Molecular recognition of translation initiation factor IF-3 by a minibinder

The target is translation initiation factor IF-3, or possibly one domain of it, from a Planctomycetota bacterium. All structures and binding outcomes described here are computed predictions, and none comes from an assay.

Target sequence: MRVNERIRARTVRVINDKGVQLGVMSSRDALKAAREAGLDLVEVAPDTNPPVCKFLDYGKYKYRQRKRNYSAKSHHRMHFKEVRMKAGIDEHDLLIKIKKMRELIEKGDKVLVTLRFIGRQMAHKEFGEERMNRILRELEDIIRVDRPPKFQGRRLTMTIVPK

Starting design: GIEEAEKALKKLESIAKPFLENPKKPVSKKDHKEMMSKYKAVVKYLPDSIVRKVGNALRKVLFP

The 64-residue starting design sits against the target mainly through its second and third helices. On the second, His32, Met36, Tyr39 and Lys40 lie along the target's His124, Glu126, Phe127 and Glu130. On the third and just beyond it, Leu58, Arg59, Leu62 and Phe63 gather around the target's Phe127 and the loop carrying Gly88. The turn between these helices, with its flanking residues, reaches the target's Gln21 to Val24 and Arg137. Each variant is made from the working design, the best so far, and compared with it.

(1) The first variant changes Arg59 to Tyr and Leu62 to Val. Its predicted grip is far looser than the starting design's, and the model cannot place it reliably. Arg59 lies against the target's Gly88, Asp90 and Phe127, while Leu62 touches His124 and Phe127. A rigid ring and a shorter branched side chain may fit this patch poorly, but their effects cannot be separated.

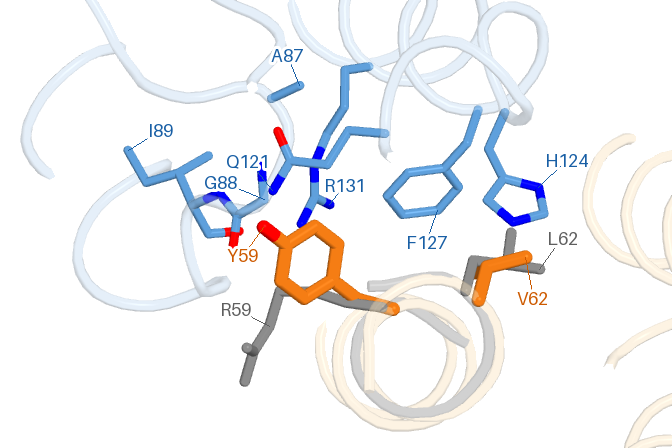
Arg59 to Tyr and Leu62 to Val, overlaid on the earlier pose near the target's Gly88, His124 and Phe127, with old side chains gray, new ones orange and target residues blue. Here and below, any dashes link polar atoms that lie close in one sampled model; some don't hold up in repeat predictions, and the text doesn't count them.

(2) If Pro47 to Leu is tested, it is expected to come out far behind the working design. No dependable binding arrangement emerges. Pro47 rests on the target's Leu22, which leucine could in principle also do. Proline restricts the backbone, however, so its value may lie in shaping the turn into the third helix.

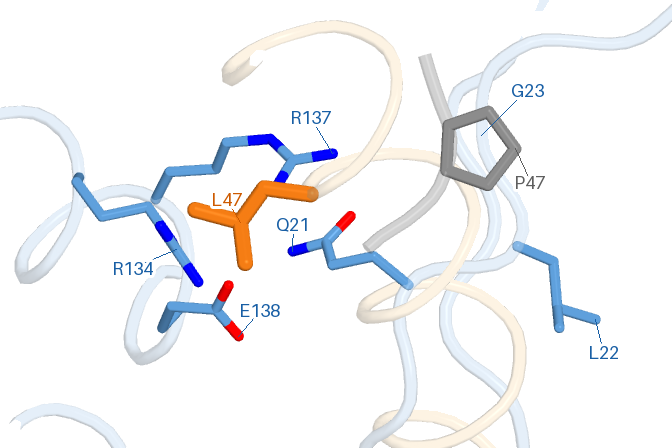
Pro47 to Leu, overlaid on the earlier pose near the target's Gln21, Leu22 and Gly23.

(3) Changing His32 to Tyr and Tyr45 to Leu makes the binder superior in predicted binding. His32 touches and hydrogen-bonds to the target's His124. The longer Tyr32 keeps that packing and hydrogen-bonds to the backbone of His124, Glu126 and Phe127. Leu45 only grazes the target's Val24, giving up the packing on Val24 and Pro50 and the backbone hydrogen bond seen with Tyr45.

Elsewhere, the binder's Tyr39 reaches the target's Phe127, and the binder's Asp48 trades hydrogen bonds to Gln21 for a salt bridge with Arg13. Better anchoring by Tyr32 is a plausible explanation, though neither mutation is tried alone. Both enter the working design.

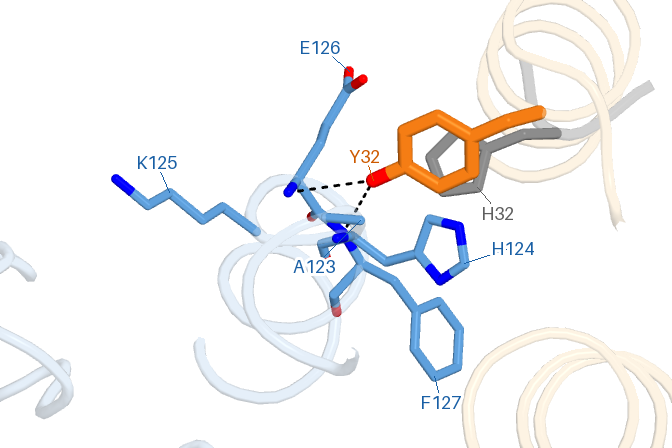
His32 to Tyr beside the target's His124, Glu126 and Phe127.

(4) The Leu58 to Arg variant is predicted to hold the target far more loosely, and its position is left uncertain. Leu58 makes a nonpolar contact with the target's Phe127. Arginine probably brings too much length and a charge that is costly to bury there.

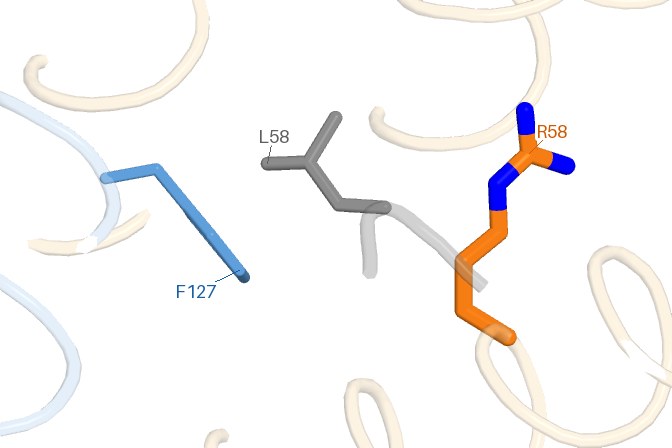
Leu58 to Arg, overlaid on the earlier pose beside the target's Phe127.

(5) With Tyr39 to Gln and Leu62 to Arg, the binder is expected to fall far behind the working design. The model settles on no convincing complex. Both original side chains lie on the target's Phe127, with Tyr39 also touching Glu130 and Leu62 also touching His124. Polar replacements likely weaken the cover around the Phe127 ring, although either could be responsible.

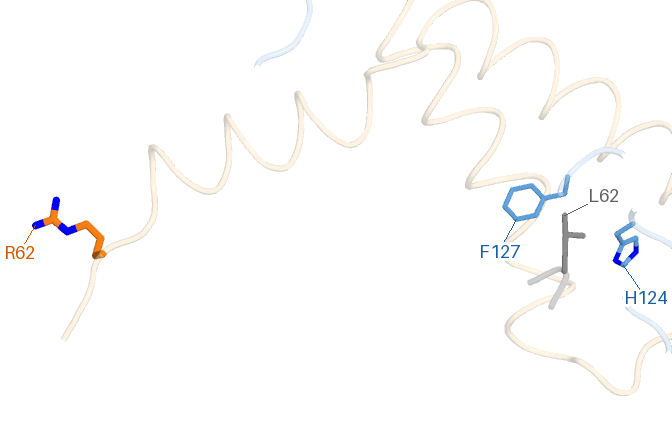
Leu62 to Arg, overlaid on the earlier pose near the target's His124 and Phe127.

(6) Leu46 to Gln leaves the binder inferior to the working design in modelled binding. Leu46 has no lasting contact with the target in the working design, whereas Gln46 forms a backbone hydrogen bond to the target's Arg137. The binder's Asp48, however, loses its salt bridge with the target's Arg13 and lies near the like-charged Glu138. Leucine may help hold the turn in a favorable shape.

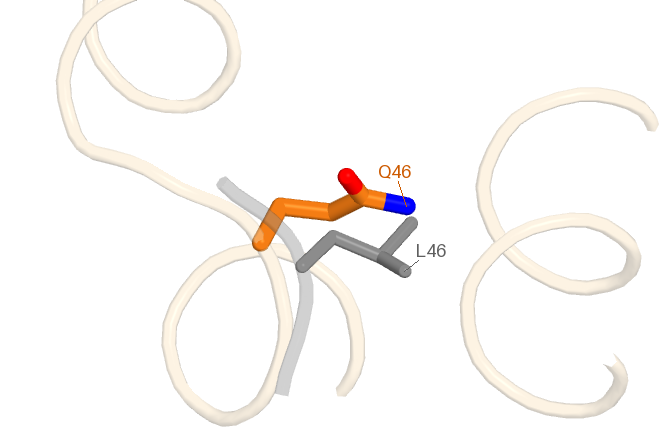
Leu46 to Gln, with no target residue close enough to be drawn.

(7) Leu46 to His with Phe63 to Lys gives a far looser predicted grip, with no reliable placement. Phe63 nestles among the target's Ala87, Gly88, Phe117, Gln121, His124 and Phe127. A flexible, charged lysine seems a poor substitute for a flat ring there, but the change in the turn may contribute too.

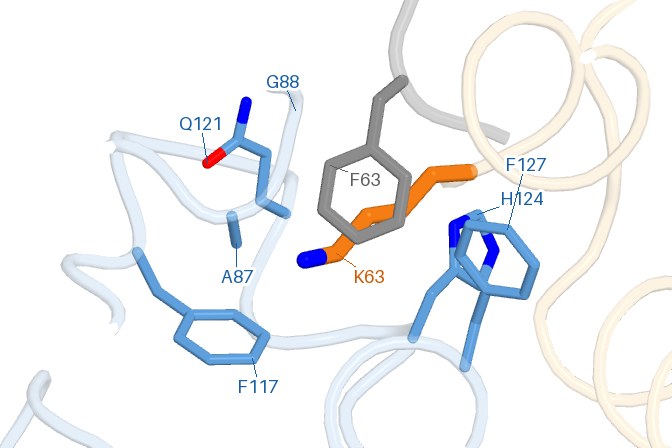
Phe63 to Lys, overlaid on the earlier pose near the target's Ala87, Phe117, His124 and Phe127.

(8) A variant carrying Arg52 to Lys and Phe63 to His is forecast to finish far behind the working design. Its binding arrangement is unresolved. Arg52 lies against the target's Arg134, and lysine keeps its charge but not its flat guanidinium group. Histidine keeps a ring at position 63, but a smaller, more polar one. These conservative-looking changes are not tolerated together.

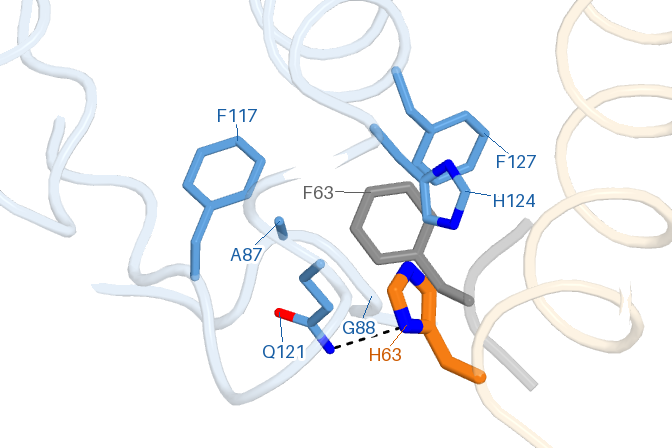
Phe63 to His among the target's Ala87, Gly88, Phe117 and Phe127.

(9) Leu46 to Ser and Arg59 to Gln together are predicted to make a much inferior binder. Ser46 gains a backbone hydrogen bond to the target's Arg137. Gln59 hydrogen-bonds to the backbone of the target's Gly88 and avoids Arg59's like-charge approach to Arg131. Yet the salt bridge from the binder's Asp48 to the target's Arg13 disappears, as in variant 6, and the binder's Phe63 loses touch with the target's Phe117. New hydrogen bonds apparently fail to offset losses elsewhere.

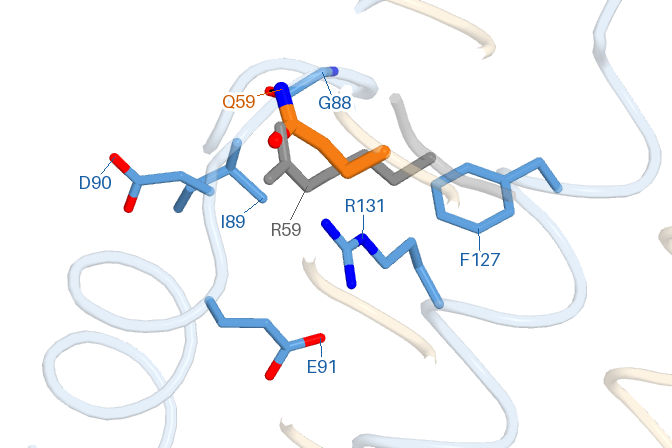
Arg59 to Gln near the target's Gly88, Asp90, Phe127 and Arg131.

(10) With Lys40 to Trp and Lys44 to Arg, the computed grip is far looser than before. The binder adopts a different pose. Lys40 forms a salt bridge with the target's Glu126 and lies against Glu130, while Lys44 merely brushes Arg13. In the new pose, Trp40 sits by the target's Ala87, Gly88 and Phe127, and Arg44 by Gly88 and Arg120. Losing the charge pair and adding a large ring may favor this shift.

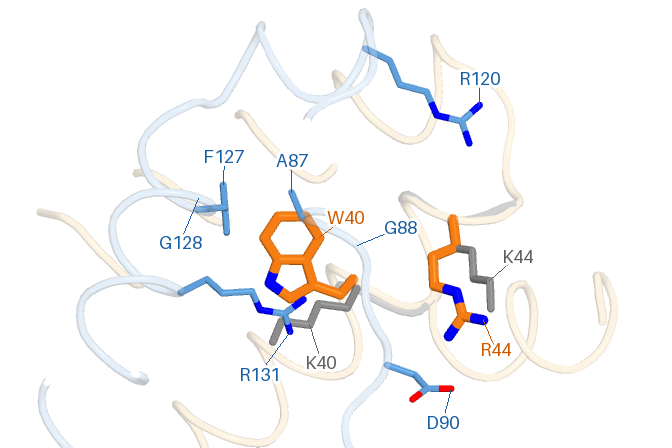
Lys40 to Trp and Lys44 to Arg, with the old binder overlaid on the new pose near the target's Gly88, Arg120 and Phe127.

(11) If Val51 to Gln and Arg52 to Leu are tested together, the prediction puts them far behind the working design. Position 51 only skims the target's Arg137 with either side chain. Leu52 touches the target's Glu91, where Arg52 touches Arg134. The binder's Asp48 also loses the target's Arg13 and Gln21, suggesting that the start of the third helix is less well seated.

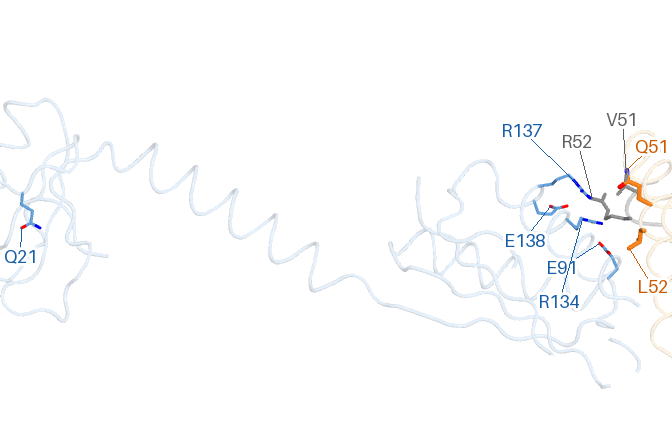
Val51 to Gln and Arg52 to Leu near the target's Glu91, Arg134 and Arg137.

(12) Leu58 to Val yields a binder that is much inferior in predicted binding, and no trustworthy complex is found. Valine is nonpolar, but it may be too short to reach the target's Phe127, and it is less suited to a helix. Together with variant 4, this suggests that position 58 depends on shape as well as hydrophobicity.

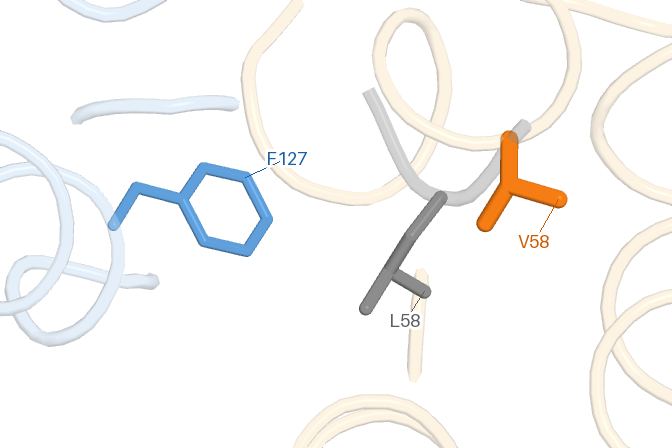
Leu58 to Val beside the target's Phe127.

(13) The Asp48 to Glu variant is predicted to grip more tightly than before. Glu48 keeps the salt bridges to the target's Arg13 and Arg137 and the contact with Gln21, though it leaves Gly23 and approaches the like-charged Glu138. The contacts show no obvious gain. The extra methylene may allow better salt-bridge geometry, and glutamate generally suits a helix better. Glu48 joins the working design.

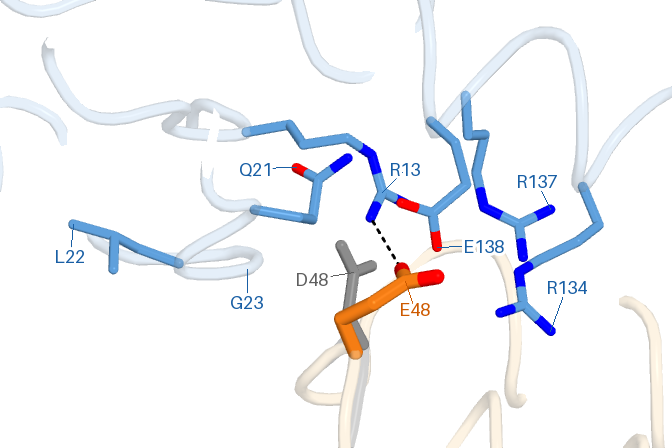
Asp48 to Glu near the target's Arg13, Gln21, Arg137 and Glu138.

(14) With Ile2 to Lys and Pro18 to Lys, the binder is expected to come out ahead of the working design. Neither position, both in the first helix, keeps a regular contact with the target before or after. The binder's Phe63 newly touches the target's Arg131, but the contacts do not really explain the gain. Removing a proline may steady the helix. Both mutations are carried forward.

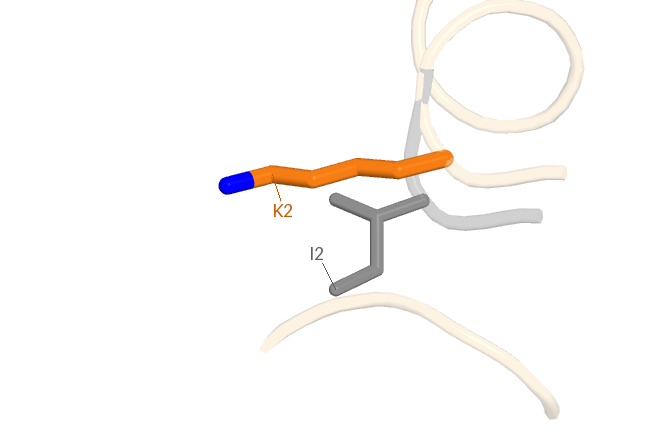
Ile2 to Lys, with no target residue close enough to be drawn.

(15) Glu48 to Pro with Arg59 to Gly makes the binder far inferior in computed binding. Pro48 touches the target's Gln21 but cannot keep the salt bridge to Arg137. By now Arg59 hydrogen-bonds to the backbone of the target's Gly88 and lies along Asp90, Phe127 and Arg131, whereas Gly59 scarcely reaches Phe127. The binder's Asn56 gains contact with the target's Glu91, evidently too little to compensate.

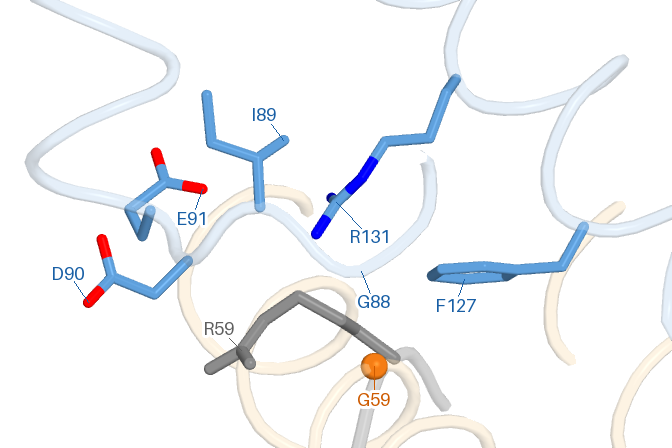
Arg59 to Gly near the target's Gly88, Asp90, Phe127 and Arg131.

(16) Changing Glu48 to Gln and Phe63 to His loosens the predicted grip greatly, and the model finds no secure placement. Glutamine removes the charge that pairs with the target's Arg137, and histidine puts a polar ring beside the target's Phe117 and Phe127. Either loss could matter.

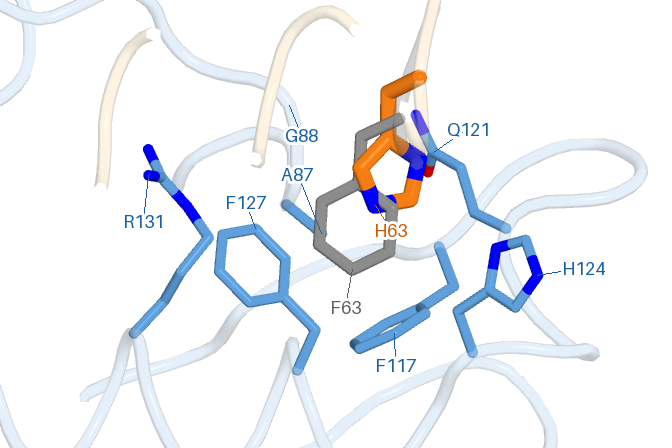
Phe63 to His, overlaid on the earlier pose near the target's Ala87, Phe117, Phe127 and Arg131.

The best design overall is variant 14, carrying Ile2 to Lys, Pro18 to Lys, His32 to Tyr, Tyr45 to Leu and Asp48 to Glu. Its interface is modelled with confidence, and its predicted binding is far better than that of the starting design.

Final design: GKEEAEKALKKLESIAKKFLENPKKPVSKKDYKEMMSKYKAVVKLLPESIVRKVGNALRKVLFP

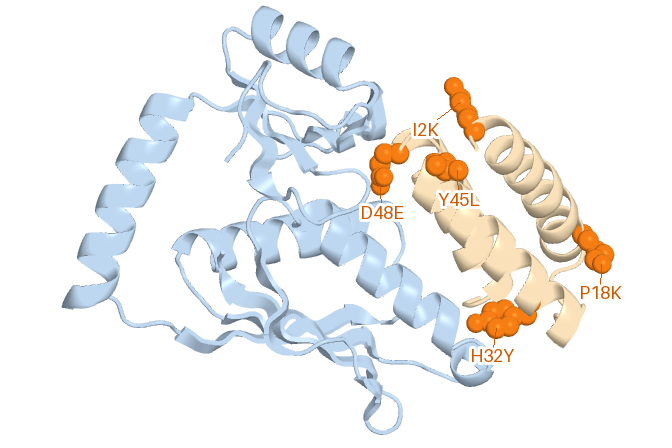
The whole final complex, with the target pale blue, the binder pale orange and the side chains that differ from the start as orange spheres.

The predictions favor a binder that surrounds the target's Phe127 and His124 with well-fitted side chains. These are leucines at 58 and 62, phenylalanine at 63, methionine at 36, and tyrosines at 39 and 32, the latter hydrogen-bonding to the target's backbone. Arginine at 59 extends this patch to the target's Gly88 and Asp90. Around it, the favored charges are lysine at 40 for the target's Glu126, glutamate at 48 for Arg137, and arginine at 52, which pairs with Glu138 in the final design.

The predictions argue against shortening the nonpolar side chains around the target's Phe127 or making them polar, against removing the paired charges, and against replacing Leu46 or Pro47 in the binder's turn. The evidence is most direct for binder positions 46, 47, 48 and 58, which are each changed alone. The other preferences rest on paired mutations or on modelled contacts.